# Side-chain replacements in a minibinder against a core-binding domain protein

The target is a core-binding (CB) domain-containing protein from Flavobacteriaceae, possibly just one domain of it.

Target sequence: MIKNERKYLEWIERNGVGKNDYVASSTKSYISYLNTVSKLIGEDISEKNLYNESCVVEIANKLNGLRSEKSISNYKSALRQYATMVQNT

Starting binder: SIKKVSAKKLVKLLDEDPDAGFANIQEVFEAAGMPQKEIVKIGGKLEKESDKAKAKGVSEKEFLKGFKKKLRKAAKKLKSLSAEEIIALISQ

A model of the two together, with the target as the first chain:
């Protein structure tokens, strides 16, 4: 589960995704990515476990062996935006 | 035993997100019922072959578009696909 999901959606809509991820489905992809990460690690995504870059790296390391390298890079982009949201709100 | 997933379901899920990248494609395989180990294997092969294609001037976006086309063609001929059959499609 994604805690603060509505706030996160508003955050990424306002602050954008990467230029190559600029389509309506890119915002949907970031929500899907966080839901997938939450399922794979067995934890809710929240300000308690995802509030800085160190958390991003720690969570991404748990995905090794569960997803391929470029896929983990995609997930990290969504995780980073969540941590940035937490730091700036 | 060999796990096969519905080719029709794969195409349907892929068509719901036509701009799907590497992560989205693996989520499609998961939603179609592919086991986790096989999803990782397919993802690794896709990424490896995409890097080879990039060295020849084919973008990642163009590579994935080609892969989706091959999946759609295979779905016209086969009711279901195994991880091995999908991996073979990646290599042409």
């Amino acid at each position: 589960m994604i805690k603060n999901e509505r706030k996160y959606l508003e955050w990424i809509e306002r602050n954008g995704v990467g230029k190559n991820d600029y389509v309506a489905s890119s915002t949907k992809s970031y929500i899907s990515y966080l839901n997938t990460v939450s399922k794979l690690i067995g934890e809710d995504i929240s300000e308690k476990n995802l509030y800085n870059e160190s958390c991003v790296v720690e969570i991404a390391n748990k995905l090794n062996g569960l997803r391929s390298e470029k896929s983990i890079s995609n997930y990290k982009s969504a995780l980073r935006q969540y941590a940035t949201m937490v730091q700036n709100t | 035993s060999i796990k096969k997933v519905s080719a029709k379901k794969l195409v349907k899920l892929l068509d719901e997100d036509p701009d799907a990248g590497f992560a989205n494609i693996q989520e499609v395989f998961e939603a179609a019922g592919m086991p986790q180990k096989e999803i990782v294997k397919i993802g690794g092969k896709l990424e490896k072959e995409s890097d080879k294609a990039k060295a020849k001037g084919v973008s990642e976006k163009e590579f994935l578009k080609g892969f989706k086309k091959k999946l759609r063609k295979a779905a016209k001929k086969l009711k279901s696909l195994s991880a091995e059959e999908i991996i073979a499609l990646i290599s042409q």

Every structure and outcome here is computed, with no laboratory measurement behind it.

Design 1. How do the binder loop replacements Asp17Tyr and Ala20Phe change binding? Prediction: They boost it. Asp17 only grazes target Ser25 and Ser29, whereas Tyr17 hydrogen-bonds to target Ser32. Position 20 makes no steady contact either way, so tyrosine's longer reach is the likelier, though unproven, cause. This design becomes the incumbent, the best so far and the base for further replacements.

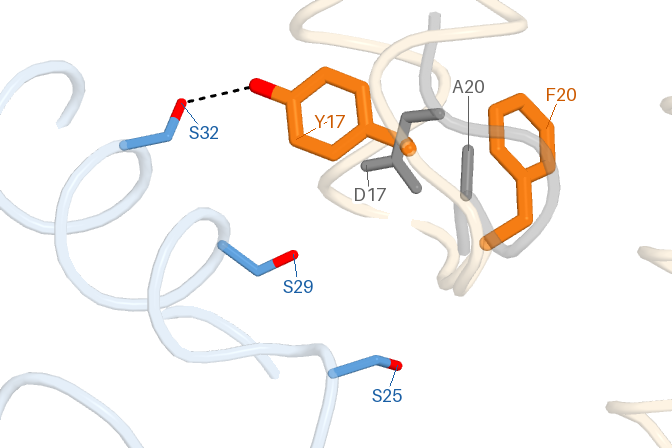
Asp17Tyr and Ala20Phe near target Ser25, Ser29 and Ser32, with old side chains gray, new ones orange and target residues blue. Throughout, dashed lines are the polar contacts of just the one model drawn; the text follows the consensus of the predictions, so the two can differ.

Design 2. Would Gly44Lys in helix 3 and Lys61Ala in helix 4 leave binding unaffected? Prediction: No, binding would rise. Position 44 skims target Ser68 before and after. Ala61 rests against target Tyr22, which Lys61 hardly meets. A small side chain may let the ring approach, while replacing glycine may steady helix 3. Both replacements join the incumbent.

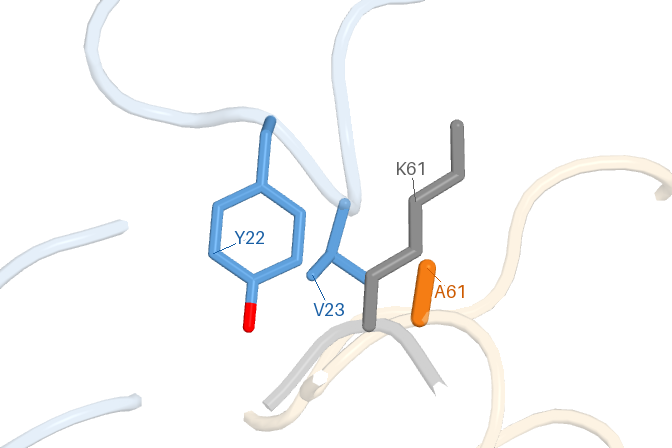
Lys61Ala beside target Tyr22 and Val23.

Design 3. How do Tyr17Asp and Phe20Ala alter the interaction? Prediction: It is diminished. Restoring the original loop exchanges a faint contact with target Ser32 for one with Ser29, while position 20 still brushes target Val23. These contacts explain little, but the result agrees with Design 1. The incumbent stays.

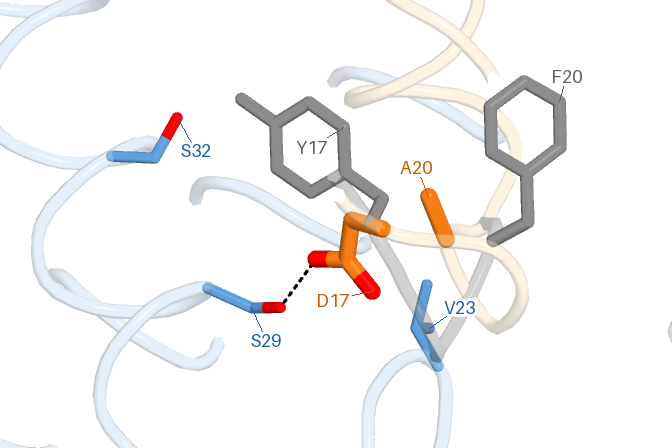
Tyr17Asp and Phe20Ala with target Val23, Ser29 and Ser32.

Design 4. Is the variant with Phe22Thr, Glu60Ile and Leu64Ile a stronger binder? Prediction: No, it is far weaker, with no reliable placement. In the incumbent, Phe22 of helix 2 lies against target Lys70 and Ser71. From helix 4, Glu60 forms a salt bridge with that lysine and Leu64 meets target Val23. Depriving the lysine of both ring and countercharge may explain the loss. Nothing is kept.

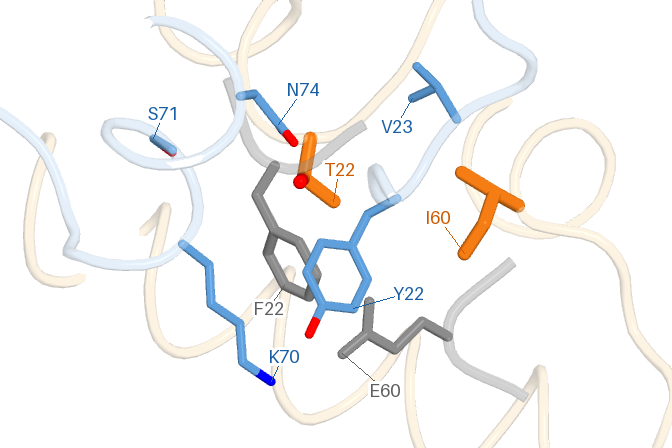
Phe22Thr and Glu60Ile near target Tyr22, Lys70 and Ser71.

Design 5. Will Glu16Asn, Gly43Asn and Ala61Thr let the binder engage more strongly? Prediction: No, less strongly. The binder sits differently, with Asn43 of helix 3 against target Val23, whereas Gly43 skims target Ser68. Position 16 in helix 1 loses its backbone hydrogen bond to target Lys28, and position 61 leaves target Tyr22. The shift obscures which replacement is responsible, and none is kept.

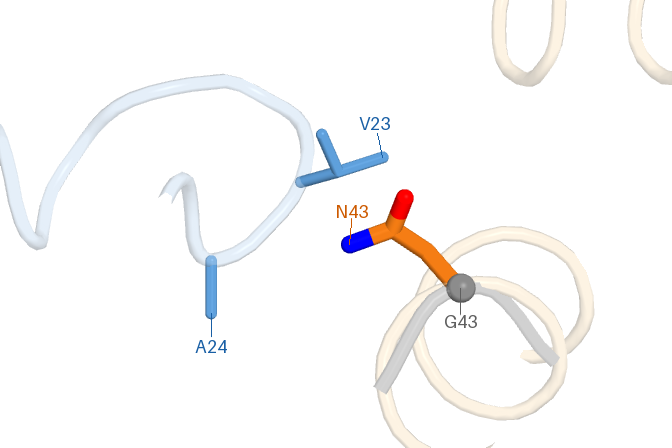
Gly43Asn near target Val23 and Ala24, with the old binder laid onto the new pose.

Design 6. In which direction do Tyr17Gln and Ala23Thr push binding? Prediction: Sharply downward, leaving no dependable pose. Ala23 of helix 2 nestles among target Tyr33, Ser71, Asn74 and Tyr75, its backbone hydrogen-bonded to the serine and asparagine. Branched threonine probably crowds this niche, though losing the loop tyrosine may also matter. The incumbent stands.

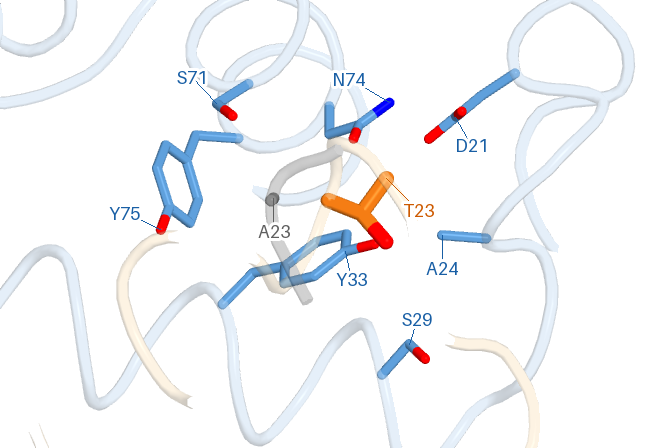
Ala23Thr, laid onto the incumbent's pose, among target Tyr33, Ser71, Asn74 and Tyr75.

Design 7. How do Asp19Asn and Phe22Leu change binding? Prediction: They erode it severely. Loop position 19 loses contact with target Ser26. Leu22 merely grazes target Ser71, giving up Phe22's packing and its backbone hydrogen bonds to target Ser71 and Asn74. Binder Ala23 and Asn24 also lose hydrogen bonds, suggesting that the ring helps seat this whole stretch. Neither replacement is kept.

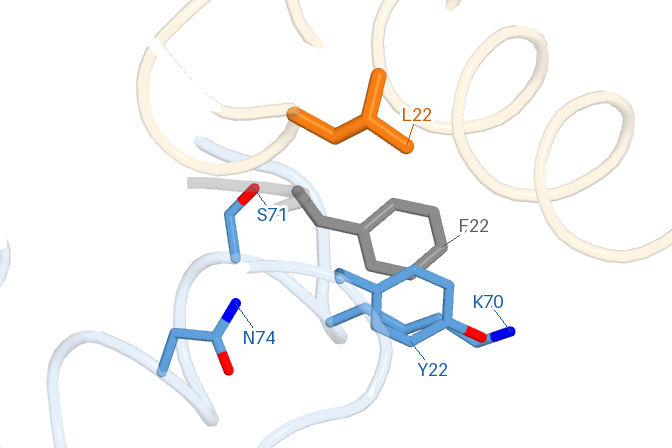
Phe22Leu beside target Lys70, Ser71 and Asn74.

Design 8. Would Asp19Asn with Gln26Tyr leave binding unaffected? Prediction: No, binding would drop steeply, and the pose becomes uncertain. Gln26 of helix 2 lies along target Arg67 and hydrogen-bonds to target Ser68 and Ser71. A bulky ring probably cannot reproduce the amide's bonds. Asp19Asn, shared with Design 7, could also contribute. The incumbent remains.

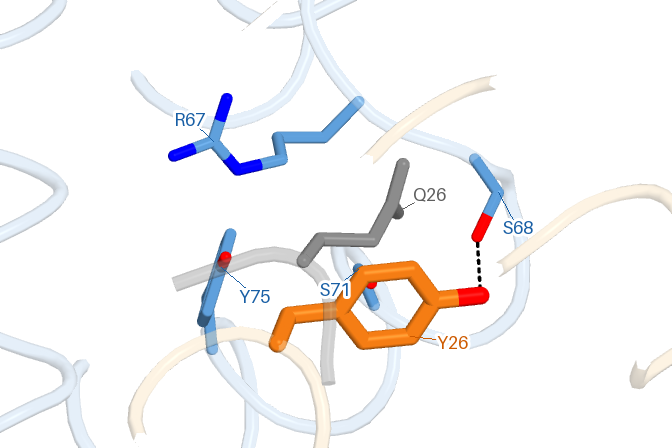
Gln26Tyr near target Arg67, Ser68 and Ser71.

Design 9. How do Glu30Tyr, Lys44Tyr and Leu64Met alter the interaction? Prediction: It is greatly diminished. In helix 2, Glu30's salt bridge to target Arg67 gives way to glancing contacts. Tyr44 settles against target Ser68, but Met64 leaves target Val23, and binder Phe22 and Ala23 lose backbone hydrogen bonds. The basic patch facing position 30 probably prefers an acid. All three are dropped.

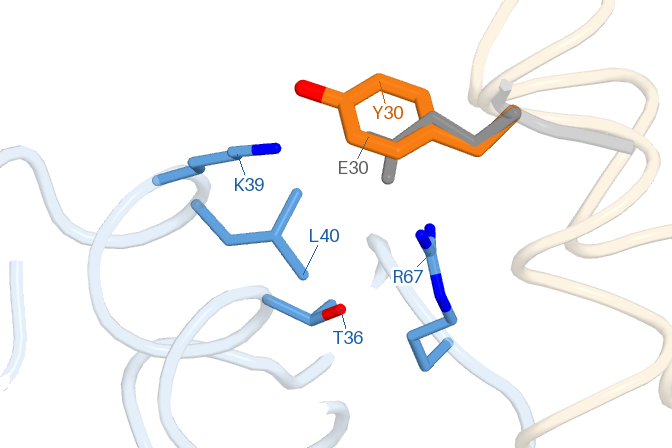
Glu30Tyr facing target Lys39, Leu40 and Arg67.

Design 10. Is the variant with Asp19Ile and Gln36Tyr a stronger binder? Prediction: No, it is much weaker. Position 36 in helix 3 trades a hydrogen bond to target Arg67 for packing against target Leu40 and Leu66. Ile19 loses target Ser26, and binder Glu16 and Ala61 also lose contacts. The added hydrophobic packing apparently cannot compensate, and the incumbent holds.

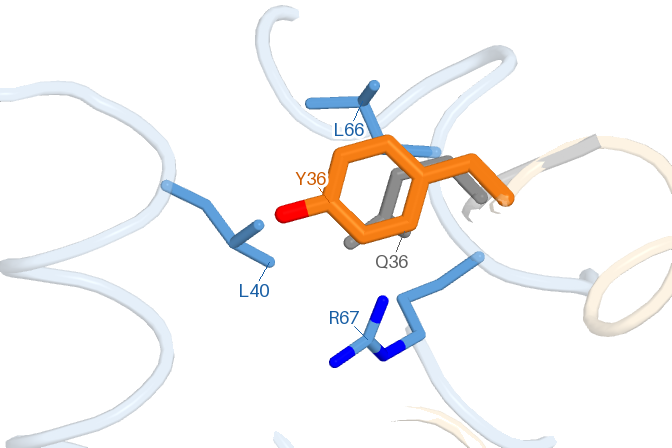
Gln36Tyr with target Leu40, Leu66 and Arg67.

Design 11. Will Ile39Val and Glu47Ile, both in helix 3, let the binder engage more strongly? Prediction: No, far less strongly, and without a trustworthy pose. Ile39 only brushes target Arg67, but Glu47 hydrogen-bonds to target Ser68 and the backbone of target Glu69 and Lys70. Isoleucine's side chain cannot make those bonds, so position 47 is the likelier cause. Neither is retained.

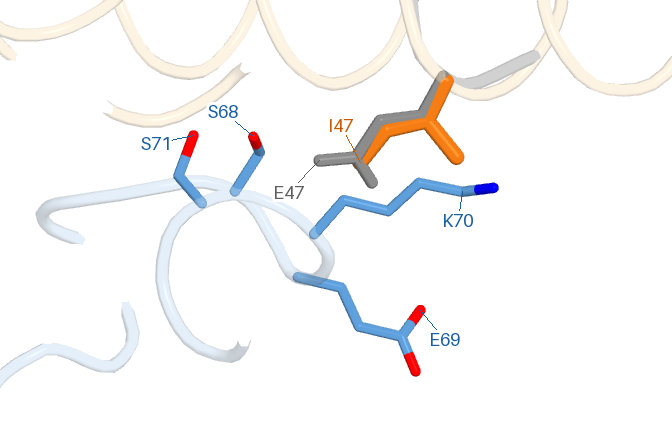
Glu47Ile, laid onto the incumbent's pose, near target Ser68, Glu69 and Lys70.

Design 12. In which direction do Asn24Leu, Glu27Asp and Ala61Glu push binding? Prediction: Downward. In helix 2, Leu24 still touches target Tyr33 but forfeits hydrogen bonds to it and to target Ser29. The shorter Asp27 keeps bonds to target Thr36 and Tyr75, loses target Ser32 and gains a salt bridge with target Arg67. Glu61 leaves target Tyr22. The losses seem to outweigh the new bridge, and nothing carries forward.

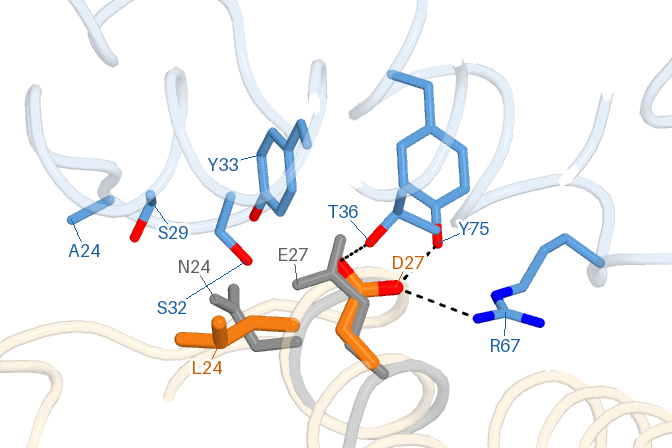
Glu27Asp and Asn24Leu among target Ser29, Ser32, Tyr33 and Arg67.

Design 13. How do Glu27Val and Glu30Arg change binding? Prediction: They erode it drastically, and no convincing complex forms. Valine cannot supply Glu27's hydrogen bonds to target Ser32, Thr36 and Tyr75. Arginine puts a positive charge where Glu30 pairs with target Arg67, probably turning attraction into repulsion. Either could account for the loss. The incumbent stays.

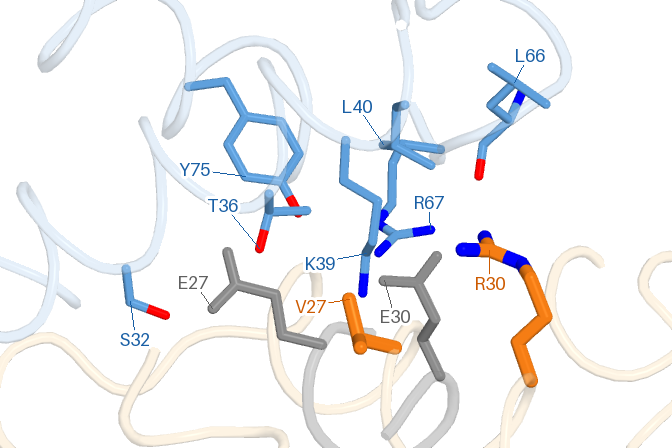
Glu27Val and Glu30Arg, laid onto the incumbent's pose, near target Thr36, Lys39, Arg67 and Tyr75.

Design 14. Would Asn24Leu, Gln26Lys and Val40Ile leave binding unaffected? Prediction: No, binding would fall sharply, with no settled placement. Helix 2 loses the amides that bond to target Ser29, Tyr33, Ser68 and Ser71, and Lys26 may repel target Arg67. In helix 3, isoleucine adds bulk where Val40 already meets target Leu66 and Arg67. These effects cannot be separated, and all three are discarded.

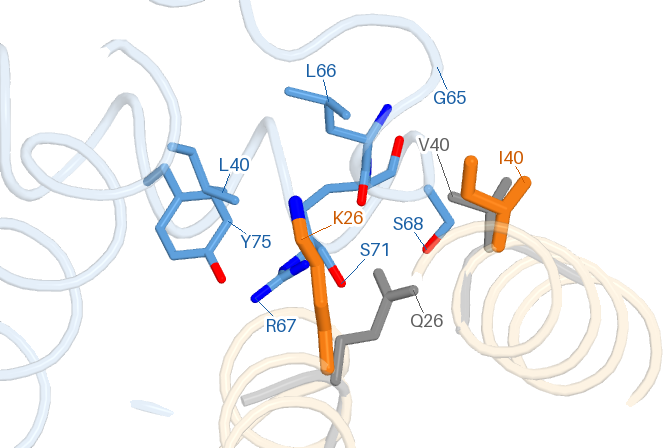
Gln26Lys and Val40Ile, laid onto the incumbent's pose, beside target Leu66, Arg67 and Ser68.

Design 15. How do Asp19Glu and Glu47Gly alter the interaction? Prediction: It is heavily diminished, and the binder cannot be placed reliably. Glycine removes the carboxylate that grips target Ser68 through Lys70, and may loosen helix 3. This fits Design 11, although lengthening Asp19 beside target Ser26 could hurt too. Neither is kept.

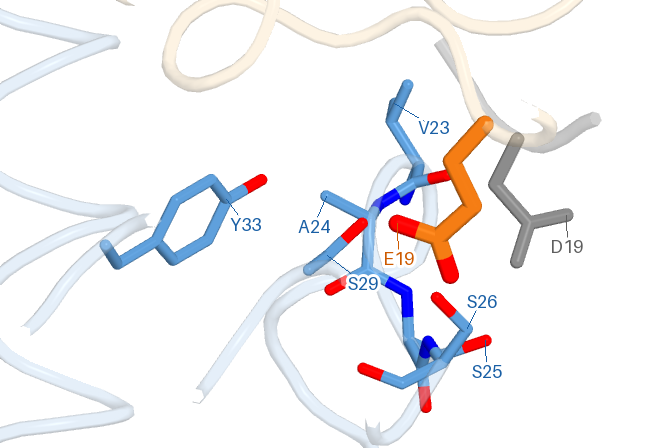
Asp19Glu, laid onto the incumbent's pose, near target Ser25, Ser26 and Ser29.

Design 16. Is the variant with Ile2Glu, Glu47Asp and Ala61Lys a stronger binder? Prediction: Yes, stronger. Asp47 preserves the hydrogen bonds to target Ser68 and the neighboring backbone, but its charge no longer sits close to target Glu69, which plausibly eases repulsion. Binder Gln36 gains a bond to the backbone of target Leu66. Loop position 2 has no steady contact either way, and Lys61 gives up target Tyr22, so that packing appears dispensable. All three enter the incumbent.

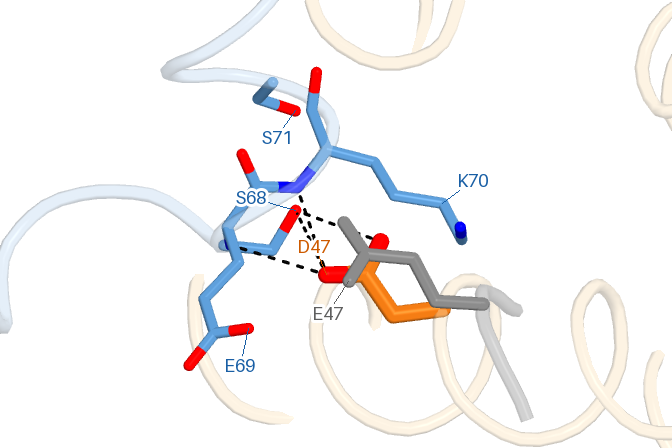
Glu47Asp with target Ser68, Glu69, Lys70 and Ser71.

Design 17. Will Ser50Asp and Glu60Ser let the binder engage more strongly? Prediction: No, much less strongly. Position 50 in helix 3, already against target Lys70, gains a salt bridge to it, while position 60 loses its own. Binder Tyr17 and Ala23 also lose hydrogen bonds to target Ser32 and Ser71, respectively. Where the countercharge sits seems to matter. The incumbent is unchanged.

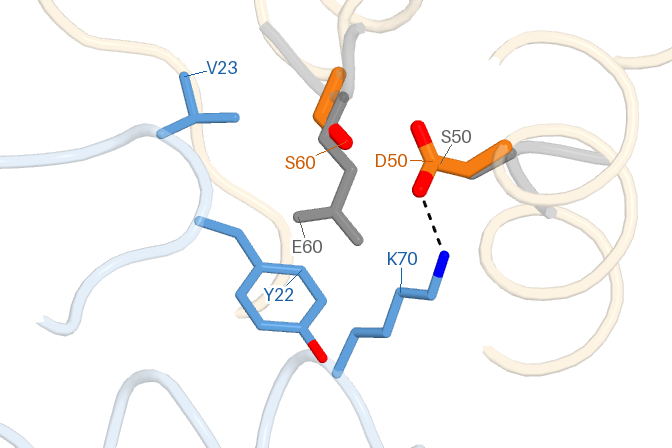
Glu60Ser and Ser50Asp near target Tyr22, Val23 and Lys70.

The best overall is Design 16, predicted to bind far better than the start. Its net replacements are Ile2Glu, Asp17Tyr, Ala20Phe, Gly44Lys and Glu47Asp.

Final binder: SEKKVSAKKLVKLLDEYPDFGFANIQEVFEAAGMPQKEIVKIGKKLDKESDKAKAKGVSEKEFLKGFKKKLRKAAKKLKSLSAEEIIALISQ

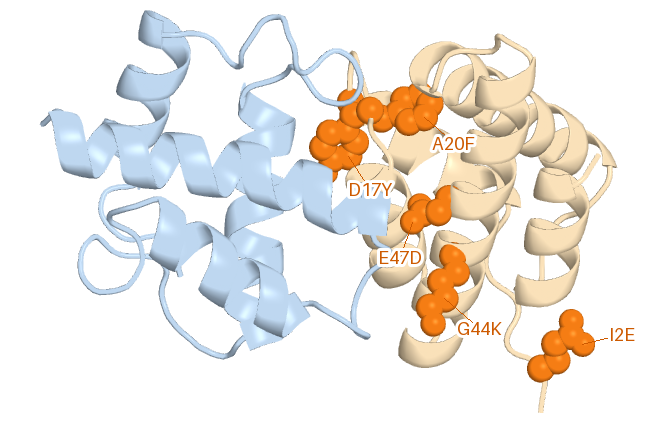
The final complex, target pale blue and binder pale orange, with side chains that differ from the start as orange spheres.

The predictions favor an interface centered on binder helix 2: an aromatic ring at 22 against target Lys70, a small residue at 23, hydrogen-bonding amides at 24 and 26, glutamate at 27 to reach the target's hydroxyls, and an acid at 30 facing target Lys39 and Arg67. Around this core they favor the loop pair Tyr17 and Phe20, glutamine at 36, a short acid at 47 and an acid at 60.

They disfavor added bulk at 23 or 26, positive charge near target Arg67, and hydrophobic side chains in place of hydrogen-bonding ones. Every design that replaces Asp19 also fares far worse. Because replacements always come in groups, each preference for a single position remains an inference.